# Designing a minibinder against a YbaK domain protein

Our target is the YbaK/aminoacyl-tRNA synthetase-associated domain-containing protein from Candidatus Woesearchaeota archaeon.

Target sequence: MAVLEDIRKLLDYNKVVYKCWTHPDCGTSEEGASVRGTPLMAGAKALVFRSEGAFAMLVISGDKQVDWSALRRVLRTKSLSLATPEEAFQITGCRIGSIPPFGNLFNIPVYVDKSLWRNEMIYFNAGRHDTSIGMNIDDWDRVVRPIRVSVAQG

Starting binder sequence: MSEYEERKEVVEQMIESVRNDIALDKYLLGSKDFDPSKRPRTRRMLKRNLKRLEKLLRIYEREFQ

The structures and effects we discuss are all predictions from a structural model, plausible but unconfirmed by experiment.

## The first helix and the target's basic residues

We begin with R to Y at position 7 and M to D at position 45, a pair that is expected to hurt. In the starting design, binder R7 hydrogen bonds to the backbone of target V74 and lies against target R76, despite their shared charge. Binder M45, on the second helix, has no stable partner. The candidate cannot be placed reliably, and we cannot separate the two effects.

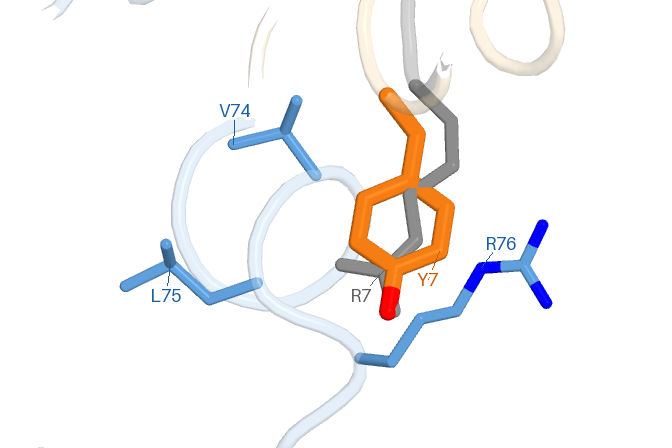
R to Y at position 7, overlaid on the earlier pose, with the old side chain gray, the new one orange, and target V74, L75 and R76 blue. These views use one predicted model apiece and draw its polar contacts as dashes; a bond that most other predictions lack is treated as absent in the text.

Next, E to Y at position 9 with E to K at position 63 is computed to be unfavorable. Binder E9 forms a salt bridge with target K114, and binder E63 forms one with target R76. The new pose is uncertain, but removing both acids plausibly spoils the charge match.

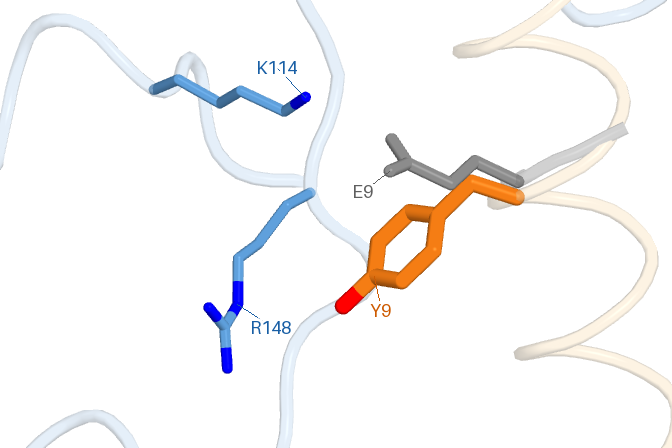
E to Y at position 9, overlaid on the earlier pose beside target K114 and R148.

Now take R to Y at position 7 alone: it comes out behind the starting design in the prediction, so it needs no second substitution to do harm here. Losing arginine's hydrogen bond to target V74 may matter in this background, though we have no dependable pose to check.

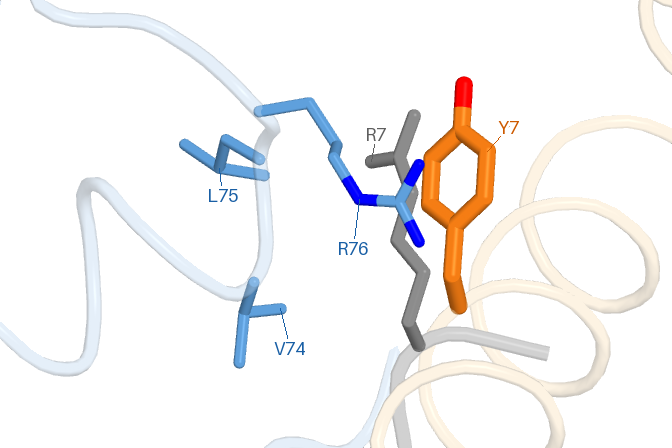
R to Y at position 7, near target V74, L75 and R76.

L to Y at position 28 is predicted to diminish binding. Binder L28 has no consistent contact with the target, yet the tyrosine version finds no convincing placement. The contacts do not explain this result.

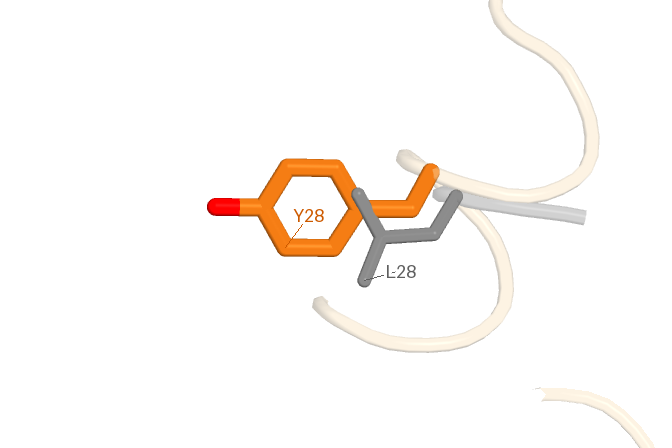
L to Y at position 28, with no target residue near enough to show.

M to Q at position 1, together with N to H at position 20, is predicted to boost binding. Binder residue 1 only grazes target K114, before and after. At position 20, an asparagine that brushes target R145 becomes a histidine that packs against it and hydrogen bonds to it. A ring offering both a flat face and a polar nitrogen is the likelier cause, although neither substitution is tested alone. We carry both forward in the current lead.

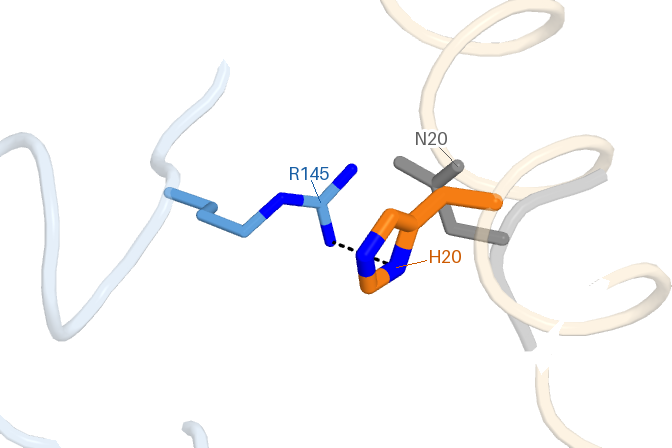
N to H at position 20, beside target R145.

## Around target V74, R76 and I147

R to T at position 7 with E to Y at position 63 is predicted to be severely damaging. In the current lead, both binder residues engage target R76, the arginine by packing and the glutamate through a salt bridge. No trustworthy pose emerges. Threonine is short and tyrosine uncharged, so both helices may lose their hold on this spot together.

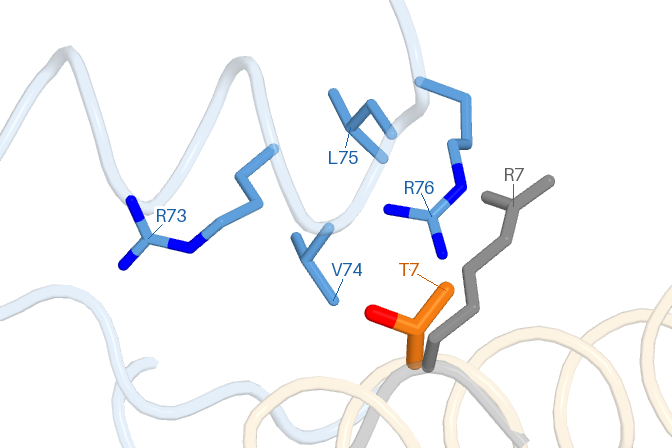
R to T at position 7, overlaid on the earlier pose near target R73, V74, L75 and R76.

Q to I at position 13 plus M to R at position 14 comes out far behind in the prediction. Binder Q13 rests against target I147 and R148 and hydrogen bonds to the latter's backbone, while binder M14 covers target Y111 and I147. Lacking a reliable new pose, we reason from chemistry: an isoleucine side chain cannot make that bond, and arginine brings charge to a largely hydrophobic patch.

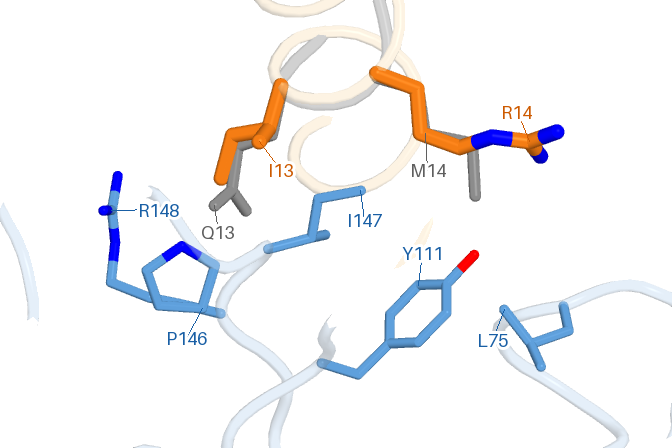
Q to I at position 13 and M to R at position 14, overlaid on the earlier pose near target Y111, I147 and R148.

Two charge reversals, E to R at position 6 and E to K at position 63, are expected to hurt greatly. Binder E6 only skims target V74 and S150, whereas binder E63 pairs with target R76. The candidate's placement is unresolved, but repulsion from this basic stretch of the target is a reasonable guess.

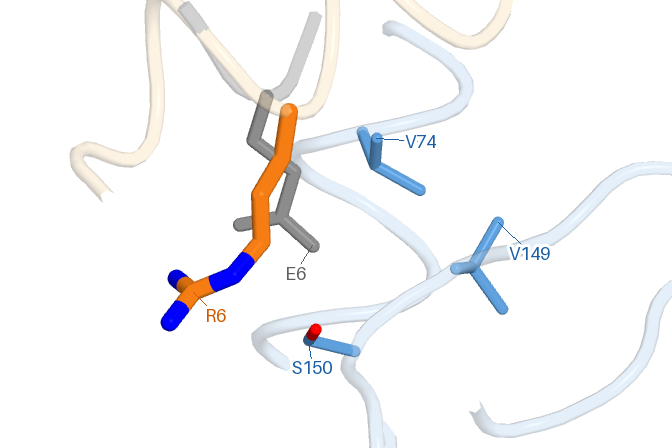
E to R at position 6, overlaid on the earlier pose beside target V74, V149 and S150.

We return to R to Y at position 7, now on the current lead, where it is predicted to be tolerated, with essentially no change. Tyrosine keeps the packing against target R76 and removes the like-charge pairing, but gives up the bond to target V74.

The binder also shifts. Its S17 and H20 gain hydrogen bonds to the backbones of target R145 and V143, respectively, and its Y27 meets target Y13. Meanwhile, binder E3 leaves target R73, and binder H20 loses its hydrogen bond to target R145. These gains and losses may cancel. The substitution is not kept.

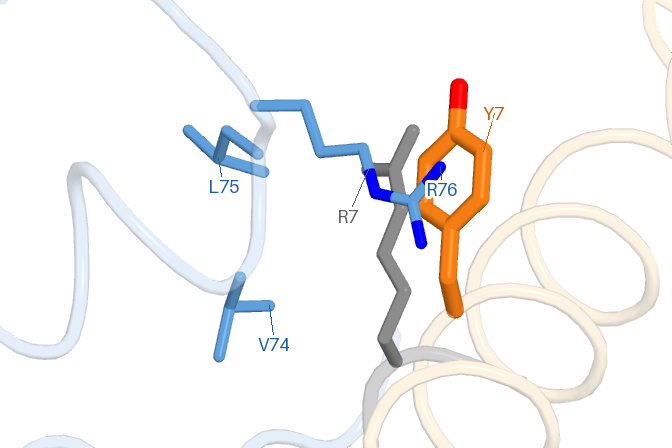
R to Y at position 7, with target V74, L75 and R76.

Q to W at position 1 with E to Y at position 63 is computed to be unfavorable. Binder Q1 hardly reaches target K114, so the more obvious loss is the salt bridge from binder E63 to target R76. With the pose in doubt, however, we cannot clear the tryptophan.

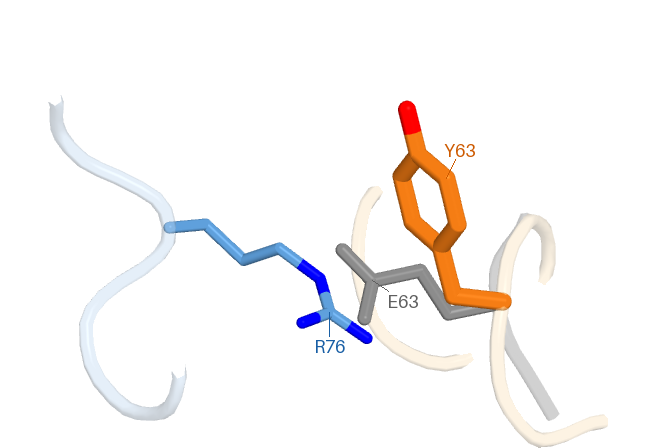
E to Y at position 63, overlaid on the earlier pose next to target R76.

E to G at position 6 and R to K at position 7 are together predicted to diminish binding sharply. Binder E6 contacts the target only lightly, while binder R7 engages target V74 and R76. We get no credible new pose. Glycine may loosen the helix, and lysine keeps the charge without arginine's flat, hydrogen-bonding tip.

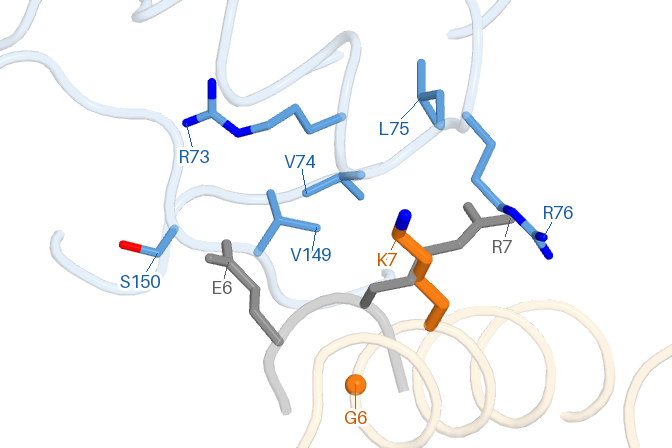
R to K at position 7 and E to G at position 6, near target V74, R76 and S150.

E to D at position 3 with E to A at position 16 comes out behind in the prediction. Binder E3 packs against target R73 and forms a salt bridge with it, whereas the shorter aspartate scarcely reaches it. Binder residue 16 just brushes target R145 either way. The lost bridge is the visible change, but removing an acid near that second arginine could also contribute.

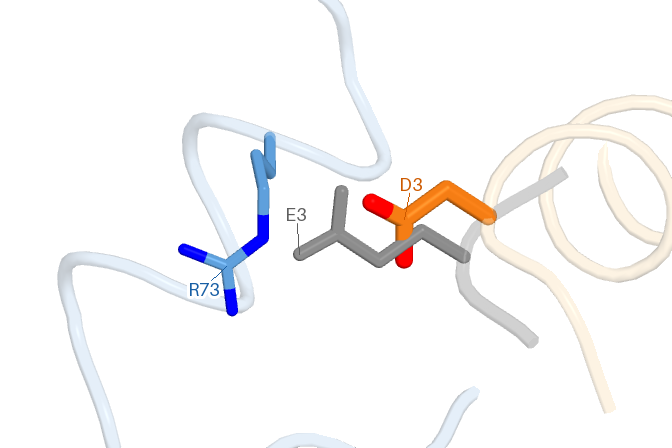
E to D at position 3, beside target R73.

Pairing Q to F at position 1 with R to Y at position 7 is expected to hurt. The original residues graze target K114 and engage target V74 and R76, respectively, and their replacements cannot be located with confidence. Since the tyrosine alone is tolerated in this lead, suspicion falls on the phenylalanine or the combination.

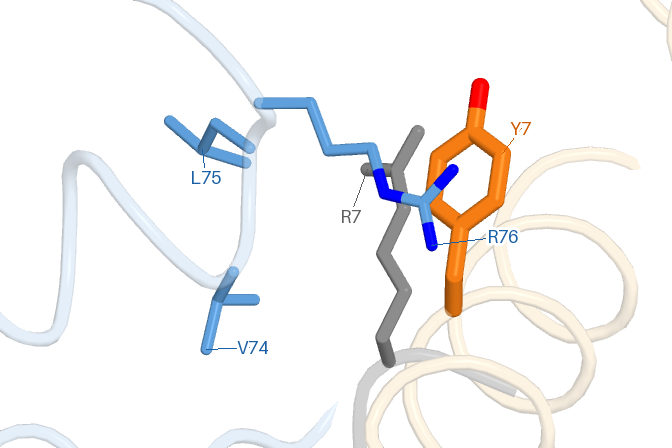
R to Y at position 7, alongside target V74, L75 and R76.

E to D at position 3 plus Q to G at position 13 is computed to be strongly unfavorable. At stake are the salt bridge to target R73 and the glutamine's hold on target I147 and R148. The pose is unreliable, but weakening both attachments of the first helix could account for so large a cost.

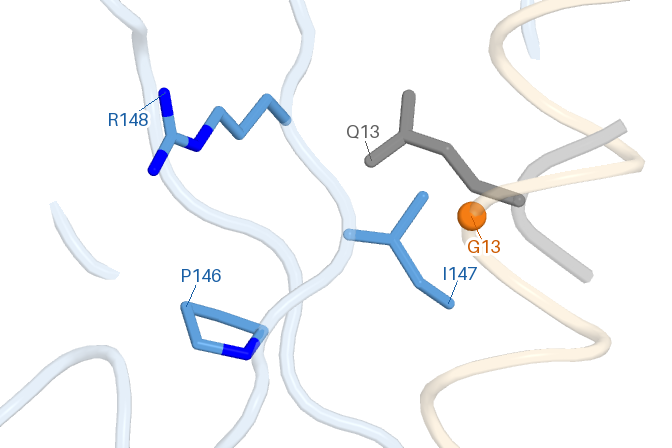
Q to G at position 13, near target P146, I147 and R148.

## Target V144 and the N-terminal helix

D to N at position 21 is predicted to be highly advantageous. Binder D21 has no lasting contact, and the asparagine only lightly touches target N104 and V144, but the whole binder shifts. Its S17 and H20 now hydrogen bond to the backbones of target R145 and V143, and its Y27 settles against target Y13. In exchange, binder E3 releases target R73, and binder R7 loses its bond to target V74.

Perhaps a neutral amide approaches this surface more easily than a carboxylate, which is costly to strip of water. We saw the same new contacts with tyrosine at position 7 and no net benefit, so they are probably only part of the explanation. This candidate becomes the current lead.

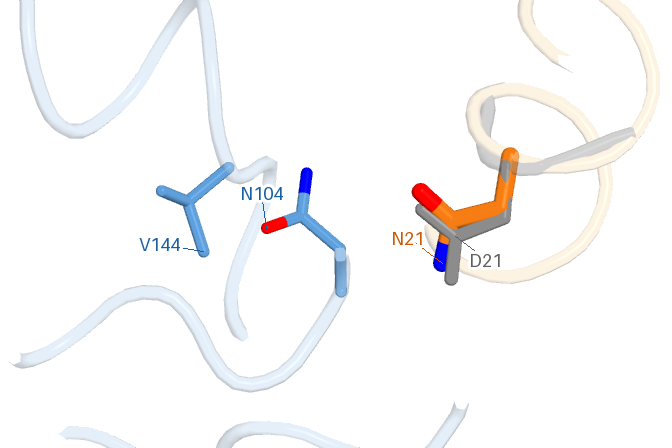
D to N at position 21, with the old binder overlaid on the new pose near target N104 and V144.

L to M at position 24 with K to R at position 38 is expected to help. Binder L24 lies against target L10 and Y13, while methionine retains only the leucine contact. At binder position 38, both side chains form a salt bridge with target D6. Flexible methionine may fit more comfortably, or arginine may pair with better geometry, but the contacts do not settle it. Both join the current lead.

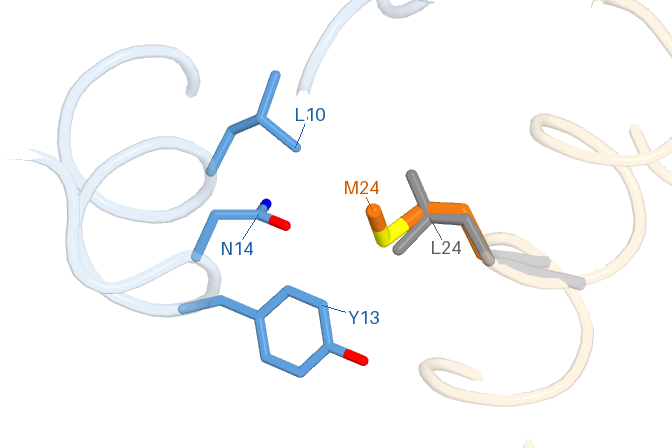
L to M at position 24, facing target L10, Y13 and N14.

## The target's I147 strand and R76 loop

On this lead, E to D at position 3 with Q to G at position 13 is predicted to be damaging. Binder E3 now has no regular partner, and aspartate merely grazes target R73. Glycine loses the glutamine's packing and its bond to the backbone of target R148, leaving a faint touch on target I147. The penalty is milder than before, possibly because position 3 no longer has a salt bridge to lose.

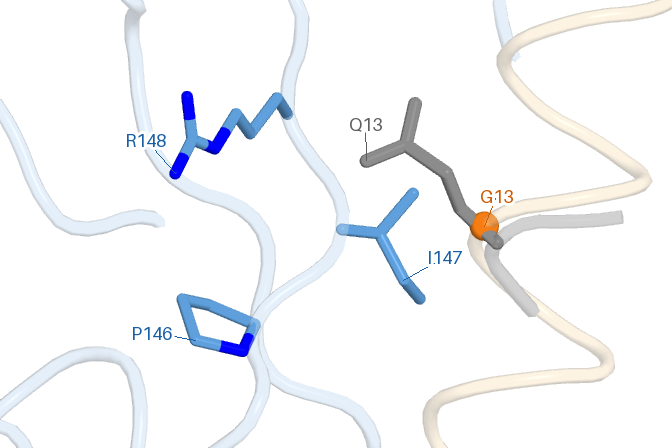
Q to G at position 13, opposite target P146, I147 and R148.

Q to G at position 13 with S to G at position 37 comes out behind in the prediction. Binder residue 13 again keeps only a trace of contact with target I147, while binder residue 37 has no steady partner in either form. The repeated loss points toward the glutamine, although glycine could also destabilize either helix.

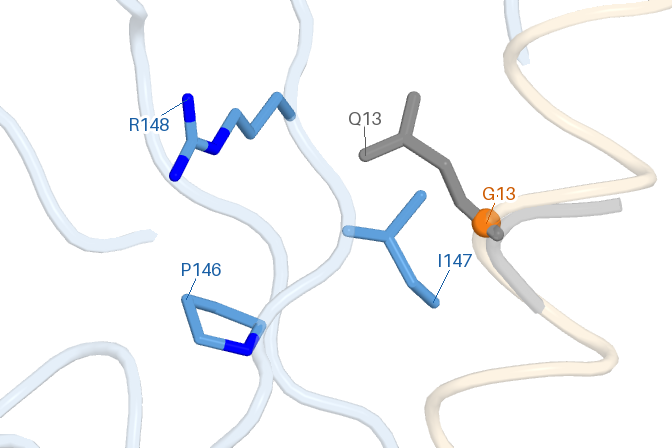
Q to G at position 13, shown with target P146, I147 and R148.

R to Y at position 7 with E to A at position 16 is predicted to diminish binding. Tyrosine still leans on target R76, and alanine, like the glutamate, just skims target R145. Elsewhere, though, binder E63 loses its salt bridge to target R76, which may outweigh any relief from charge repulsion. We keep neither substitution.

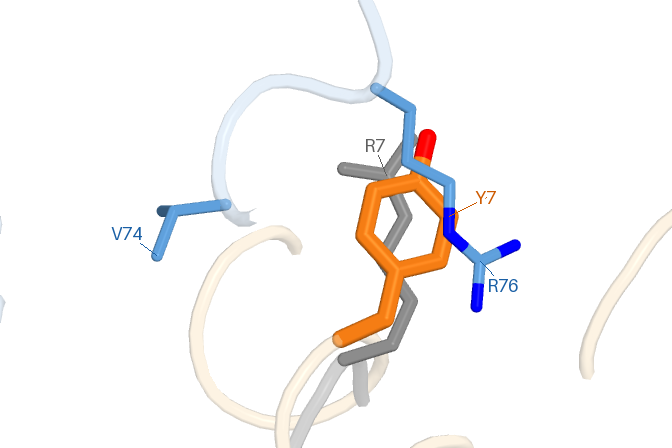
R to Y at position 7, beside target V74 and R76.

## The whole interface

The best design carries M to Q at position 1, N to H at position 20, D to N at position 21, L to M at position 24 and K to R at position 38. It comes out far ahead of the start in the prediction, with a confidently modelled interface.

Final binder sequence: QSEYEERKEVVEQMIESVRHNIAMDKYLLGSKDFDPSRRPRTRRMLKRNLKRLEKLLRIYEREFQ

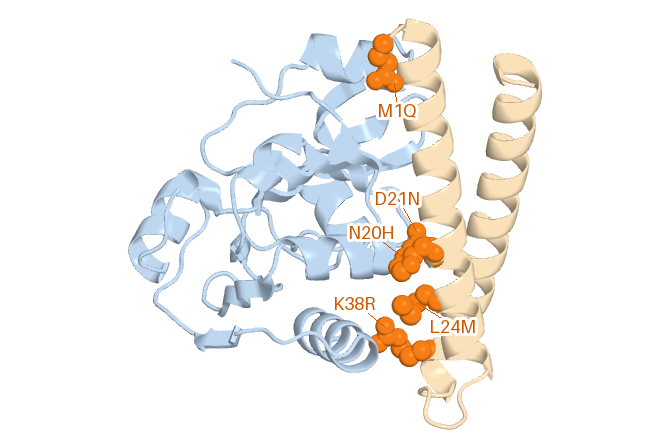
The final complex, with the target pale blue, the binder pale orange, and side chains that differ from the start as orange spheres.

So what does this target want? Along the binder's first helix, the predictions favor hydrophobic side chains: V10 on target V74, M14 on target Y111 and I147, M24 on target L10, and Y27 on target Y13. Among them sit the binder's polar Q13, S17 and H20, which bond to the target backbone at R148, R145 and V143. Neutral asparagine in place of aspartate at position 21 is the clearest single gain.

On the second helix, the favored design matches charges, with binder R38 meeting target D6 and binder E63 meeting target R76. Between these, binder R41 bonds to the backbone of target L105, and binder M45, N49 and R52 gather around target N107, although none of these is tested alone.

The predictions also favor keeping arginine at position 7, where tyrosine at best breaks even, and leucine over tyrosine at position 28. With the caution that the evidence comes from paired substitutions, they argue against replacing the glutamine at position 13, putting a charge at position 14, removing the acid at position 63, or introducing glycine into the helices.